Mutations in a minibinder directed at a Hydrogenophaga response regulator

The binder covered a surface of the target built from strand edges, adjoining helices and loops, where nonpolar side chains lay among acidic ones. The target was a response regulator from an unclassified Hydrogenophaga, possibly a single domain of it, and the binder was a 90-residue helical protein. None of these binders was made or assayed, so every structure and every effect on binding is a prediction.

Target sequence: MNTQDLDVLIVDDSRDAADSLTTLMTLQGHRAQAAYSGQEAIAAVARSRPLCVLLDVHMPDMDGLALVHALREQCGENLVLIAVTGSDADDELAAEVFALVDYHFTKPVSAEALAKVLSA

Starting binder: DDEDEDDRDDRRLFRIFSTIFDNLHDDVESLFRRLGKTPSIRARQLYRRLMRLLKRMRRAARRRDRREIRRNLRRYNRIYIEFERVVAAQ

Structure prediction before any mutation:
């Protein structure tokens, strides 16, 4: 039995936001882990591929577009990518990322909404 | 055999896609309703393309064809961005 597989990796440079959502997902029975930067996310996926990555479009070390490209190179078709954006305003980076991912949420991300995507 | 774990992960992956498609459908319908009684020709064209792509992706998911899903989803997302802009301009 392999119990180390992740359901979701939550990538957000806000440690409080990432940790809070990770805890709520874990309490709902999902195997969740936080990563606080794009570099940490890439390393985490290399160690254990999750079903899903929830990624913030804007992070100081690496933008969401660079992260999506890196994760697709690493995992290809086998990874569900969900982007998180801060507003509905025109944001060209968000638009580029949104075109390449499988779904998106606007902040704040509801643990209930994410759980529904993972549980269906 | 050890195939049961791979099958379980595949089933879960495609259940996730099914939920995503339902959410995308609801999002498109919500935007389309904002246009009221007489949406522009462009808005109707984009709506029909989005609905055709959703149908194609649901069929691909029943066949577990990840590549077809991702190819059509990329097209869907680009059209959806334009659809949003058309709705917002009205």
């Amino acid at each position: 039995m392999n119990t180390q597989d992740l359901d979701v990796l939550i990538v957000d440079d806000s440690r409080d936001a990432a940790d809070s959502l990770t805890t709520l997902m874990t309490l709902q029975g999902h195997r969740a882990q936080a990563a606080y930067s794009g570099q940490e996310a890439i390393a985490a996926v290399a160690r254990s591929r999750p079903l899903c990555v929830l990624l913030d479009v804007h992070m100081p070390d690496m933008d969401g577009l660079a992260l999506v490209h890196a994760l697709r190179e690493q995992c290809g078709e086998n990874l569900v990518l969900i982007a998180v954006t801060g507003s509905d305003a025109d944001d060209e980076l968000a638009a580029e990322v949104f075109a390449l991912v499988d779904y998106h949420f606007t902040k704040p991300v509801s643990a209930e909404a994410l759980a529904k995507v993972l549980s269906a | 055999d050890d195939e049961d774990e791979d099958d379980r992960d595949d089933r879960r992956l495609f259940r996730i896609f099914s939920t995503i498609f339902d959410n995308l459908h609801d999002d498109v319908e919500s935007l389309f309703r904002r246009l009221g009684k007489t949406p522009s020709i462009r808005a109707r064209q984009l709506y029909r393309r989005l609905m055709r792509l959703l149908k194609r992706m649901r069929r691909a998911a029943r066949r577990r064809d990840r590549r077809e899903i991702r190819r059509n989803l990329r097209r869907y997302n680009r059209i959806y961005i334009e659809f949003e802009r058309v709705v917002a301009a009205q």

The binder's first and third helices formed the interface. Each mutant was built on, and compared with, the best design up to that point, called the baseline. Residues belong to the binder unless assigned to the target.

1. D9H/T19N came out far ahead in the prediction and became the baseline. In the first helix, T19 had rested against target V117 and A120, whereas N19 hydrogen-bonded to the backbone of target K116, V117 and S119. H9 lay against target L51 and N78, where D9 had only grazed L51. An amide suits exposed backbone, which may explain the gain, although neither mutation was tried alone.

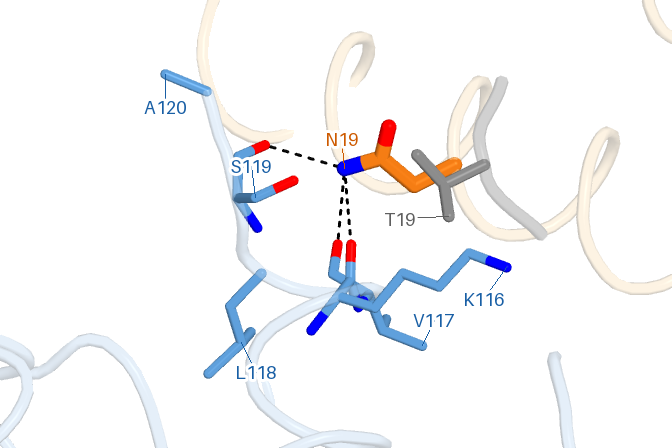
T19N beside target residues K116 to A120, with the old side chain gray, the new one orange and the target's residues blue. In every panel, a dashed line is a polar contact in that particular model; a bond that most other predictions lack is treated as absent in the text.

2. R15N/Q45R left predicted binding about the same and was not kept. The shorter N15 gave up most of the arginine's contact with target A120, which apparently mattered little. Position 45, in the second helix, had no lasting contact with the target in either form.

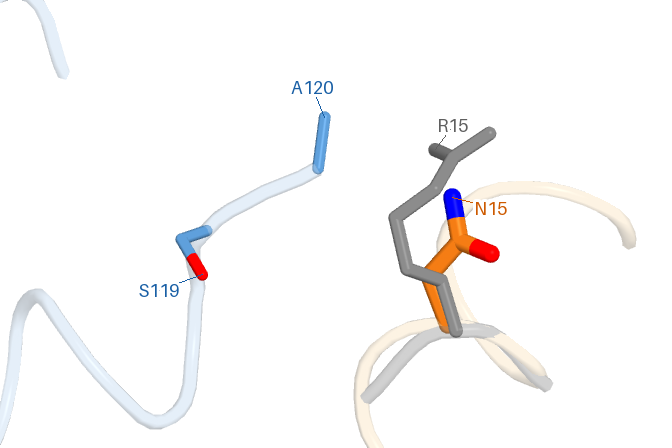
R15N with target S119 and A120.

3. R8A/R12M performed on a par with the baseline in silico and was set aside. The salt bridges from R8 to target D5 and from R12 to target D7 disappeared, while M12 still lay against target L51. These charge pairs therefore seemed dispensable.

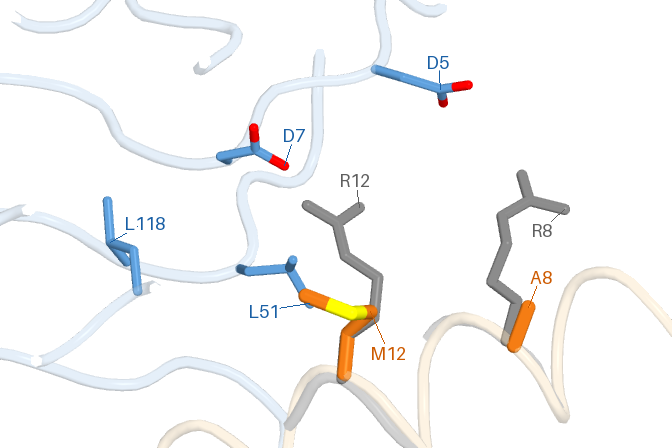
R8A and R12M with target D5, D7, L51 and L118.

4. For I20W/N23M, predicted binding was far weaker, and the mutant was discarded. I20 had nestled among target D102, Y103 and V117, and N23 had touched target Y103 and hydrogen-bonded to target K116. The mutant could not be placed reliably on the target. Tryptophan may have been too bulky for the isoleucine's site, though N23M could have contributed.

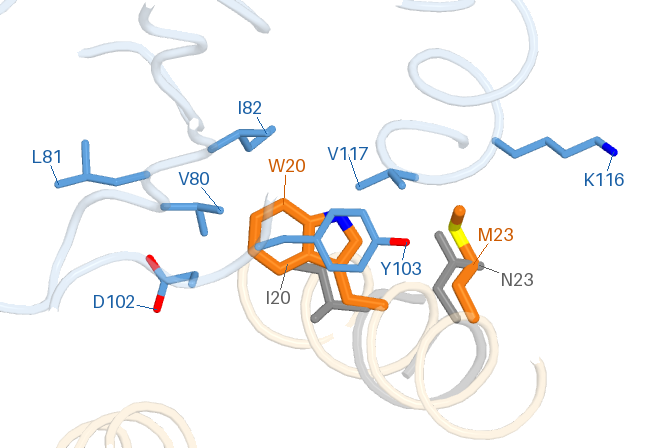
I20W and N23M with target residues including D102, Y103, K116 and V117.

5. N19Q/R70H underperformed in silico and was dropped. Q19, one methylene longer, still touched the target's C-terminal stretch but lacked the asparagine's backbone hydrogen bonds. In the third helix, H70 stayed against target E77 but lost the arginine's salt bridge to target D102 and its bonds to the backbone of target E77 and L79. Either loss could have been responsible.

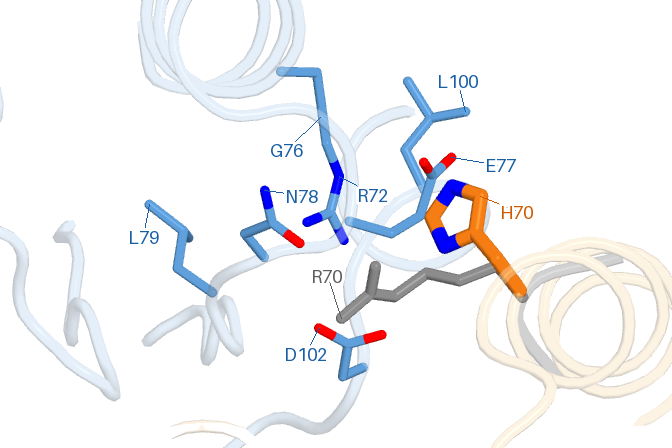
R70H with target residues including R72, E77, L79 and D102.

6. R12Q/L73Y came out level in the prediction, so the baseline stood. Q12 kept the contact with target L51 without the salt bridge. L73 had touched target D102, and Y73 reached further, meeting target Y103 and hydrogen-bonding to target H104. Meanwhile I20 lost contact with target D102, and N23 with target Y103, perhaps offsetting the new bonds.

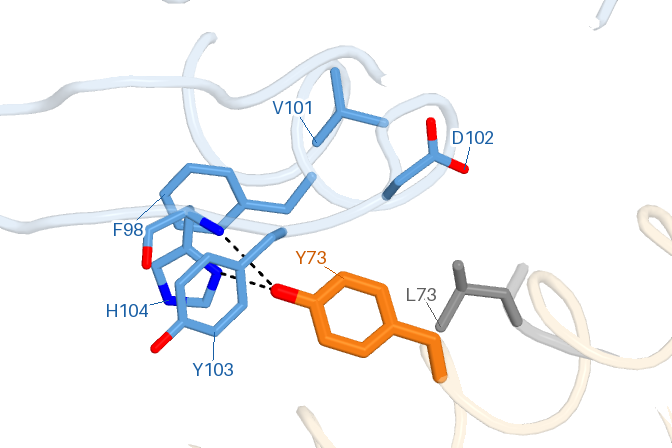
L73Y with target F98 and V101 to H104.

7. With L24K/I41R, predicted binding was stronger, and this mutant became the baseline. Like the leucine, K24 lay against target Y103, but it also hydrogen-bonded to the backbone of target D102. Lysine offers both a nonpolar stem and a donor at its tip. Position 41, in the second helix, stayed clear of the target, making L24K the likelier, though unproven, cause.

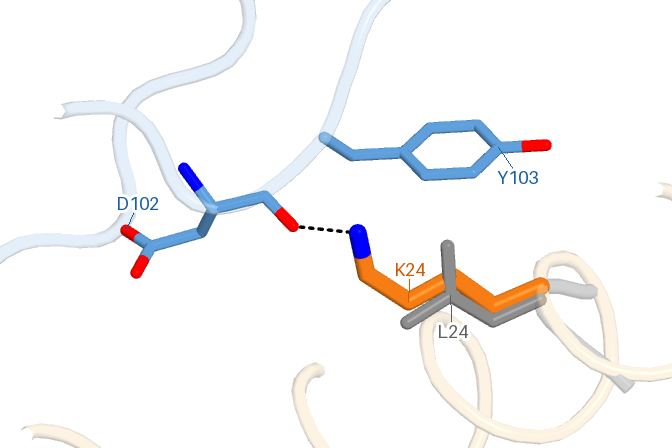
L24K with target D102 and Y103.

8. R66K/R70G/E84Q made no appreciable difference in silico and was not retained. K66 kept the contact with target E77 and added a hydrogen bond to target N78, while Q84 lost a marginal contact with target H104. Glycine removed the side chain at 70, and with it a positive charge near target R72. This tolerance suggested that N19Q had been the costlier mutation in mutant 5.

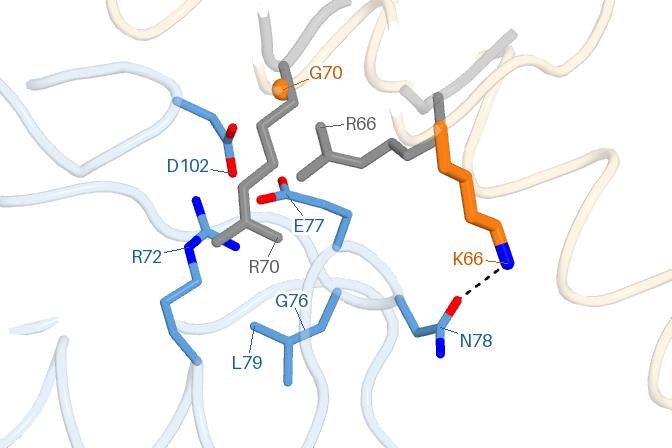
R66K and R70G with target residues including R72, E77, N78 and D102.

9. Predicted binding was essentially unchanged by L13V/Y80F, and the baseline remained. L13 had leaned on target N78, whereas the smaller V13 only brushed target L51, N78 and V80. F80, lacking the hydroxyl, made fuller contact with target H104. The two effects may have been small or may have cancelled.

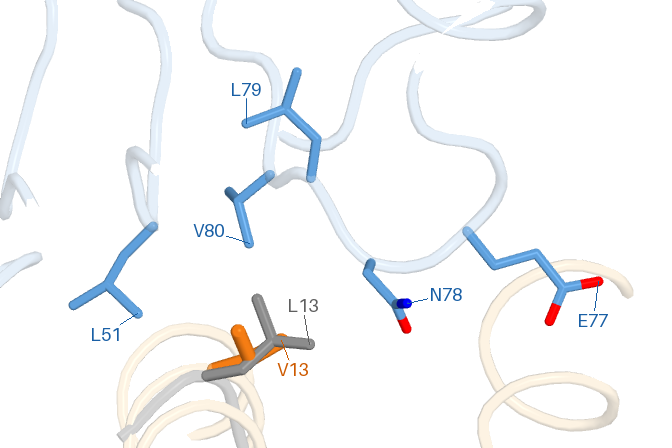
L13V with target L51 and E77 to V80.

10. R12L/N72H matched the baseline in silico and went no further. Leucine preserved the contact with target L51 but could not pair with target D7, again suggesting that the charge was optional. Neither residue at position 72 engaged the target consistently.

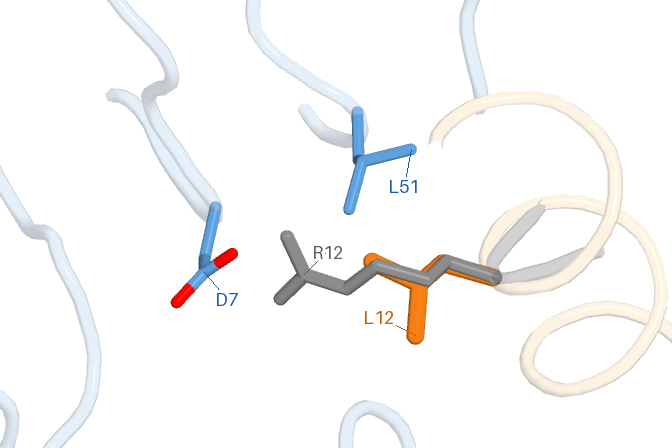
R12L with target D7 and L51.

11. R15K/D27A came out neither ahead nor behind in the prediction and was not adopted. K15 touched target A120 as the arginine had. A27 lost the hydrogen bond to target Y103, but N23 formed one to that tyrosine, possibly compensating.

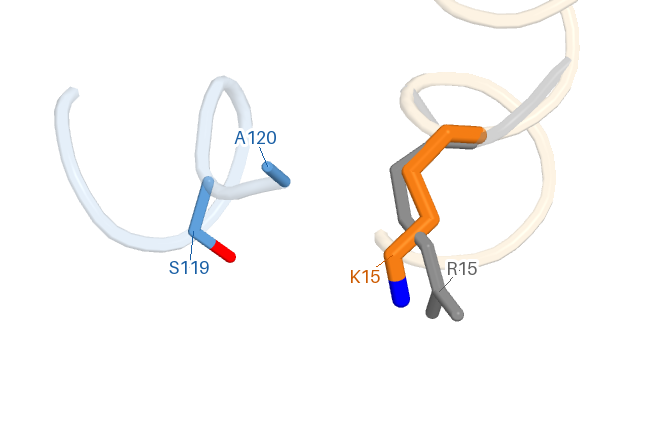
R15K with target S119 and A120.

12. R15M/N19D/I20R fell far behind in the prediction and was rejected. No reliable bound arrangement emerged, so new contacts could not be assigned. Aspartate lacks the amide hydrogens that N19 could donate to the target backbone, and arginine brought length and charge to the isoleucine's site beside target Y103 and V117. Both were likelier culprits than R15M, since position 15 had tolerated other residues.

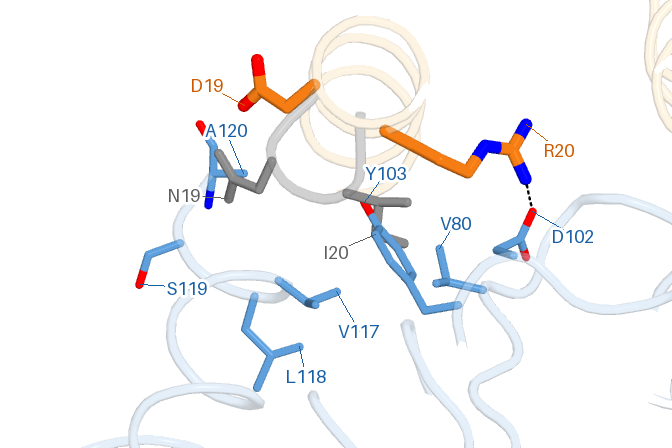
N19D and I20R with target residues including D102, Y103 and V117 to A120.

13. N23L/A43V/R66L outperformed the baseline in silico and replaced it. L23 exchanged a hydrogen bond to target K116 for nonpolar contact with that residue, while staying against target Y103. L66 touched target N78 as well as E77, and R70 regained bonds to the backbone of target E77 and L79. V43 lay away from the interface. Better packing by the leucines was a plausible reason, but neither was isolated.

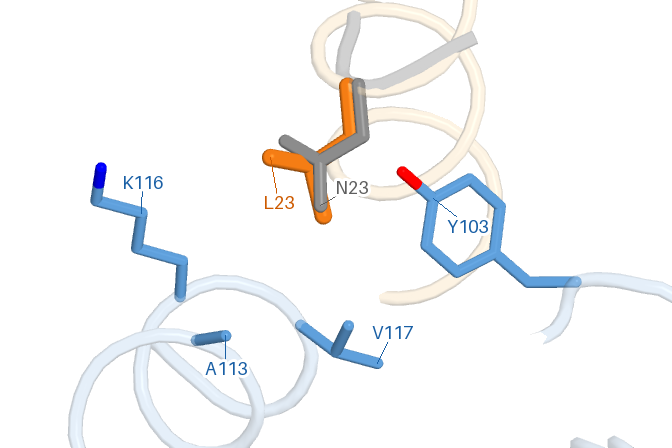
N23L with target Y103, A113, K116 and V117.

14. R70K/I81L gave similar predicted binding and was not carried forward. K70 retained the salt bridges to target E77 and D102 but lost the backbone hydrogen bonds, at no evident cost. L81, like the isoleucine, only skimmed the target helix around A95.

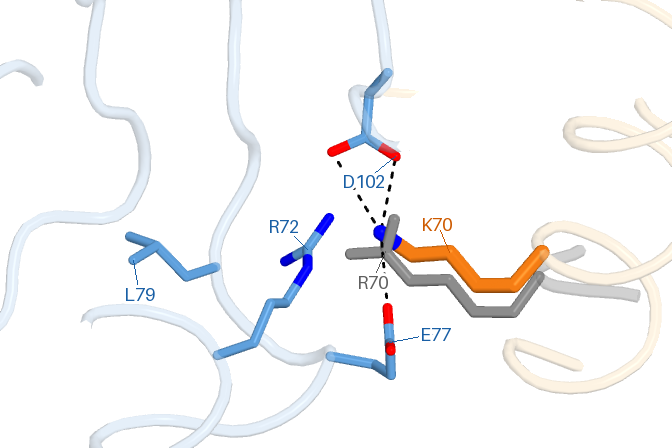
R70K with target R72, E77, L79 and D102.

15. E5R/R12E held even in the prediction, leaving the baseline in place. R5 removed a like-charge pairing with target D5 but scarcely reached that residue. E12 lost the salt bridge to target D7 yet still lay against target L51. N19 lost part of its hydrogen bonding while R15 gained bonds to the backbone of target L118 and S119, perhaps an even exchange.

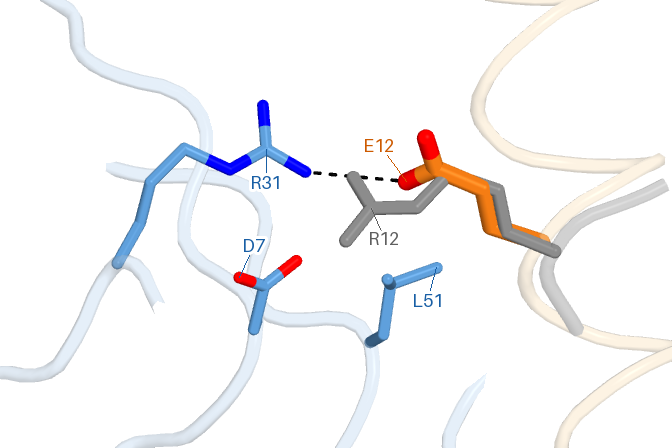
R12E with target D7, R31 and L51.

16. K24M/R74H weakened predicted binding and was abandoned. M24 still covered target Y103 but could not hydrogen-bond to the backbone of target D102. H74 gained contact with target L100 and a bond to the backbone of target A99, while N77 lost its own bond there. The result fitted a role for the lysine's amino group, although R74H may have shared the blame.

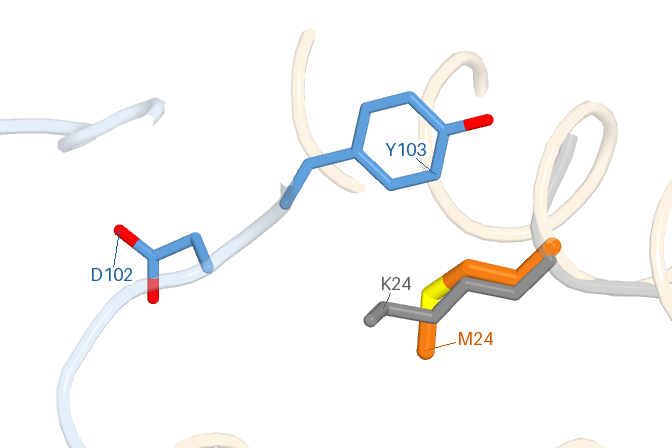
K24M with target D102 and Y103.

The best design overall was mutant 13, which carried D9H/T19N/N23L/L24K/I41R/A43V/R66L. It came out far ahead of the starting binder in the prediction, with a confidently modelled interface.

Final binder: DDEDEDDRHDRRLFRIFSNIFDLKHDDVESLFRRLGKTPSRRVRQLYRRLMRLLKRMRRAARRRDLREIRRNLRRYNRIYIEFERVVAAQ

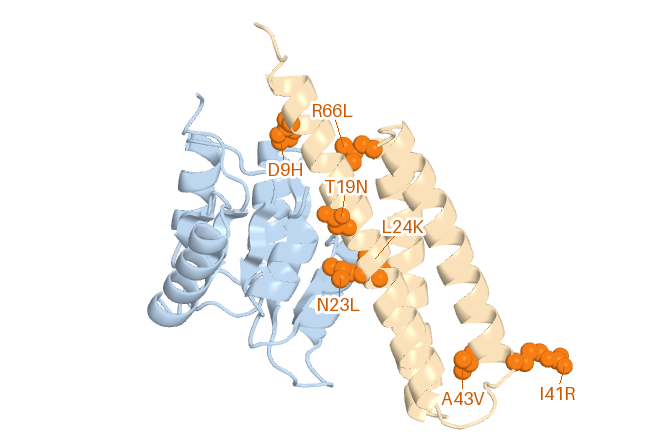
The final complex, with the target pale blue, the binder pale orange and the side chains that differ from the start as orange spheres.

The predictions favored a first helix combining nonpolar packing with hydrogen bonds to the target backbone. I16, F17 and I20 covered the patch formed by target V80, Y103, V117 and L118 and its rim. Around them, the preferred residues were asparagine at 19 for the target's C-terminal backbone, leucine at 23 against target Y103 and K116, lysine at 24 for the backbone of target D102, and histidine at 9 against target L51. In the third helix, L66 lay against target E77 and N78, and N77 bonded to the backbone of target F98, A99 and V101, though it was never varied. Salt bridges from positions 8 and 12 appeared optional, and positions 15 and 70 tolerated substitution. The predictions argued against a bulky or charged residue at 20, a longer or acidic one at 19, and loss of the donor at 24, with the caveat that each of these was seen only alongside other mutations.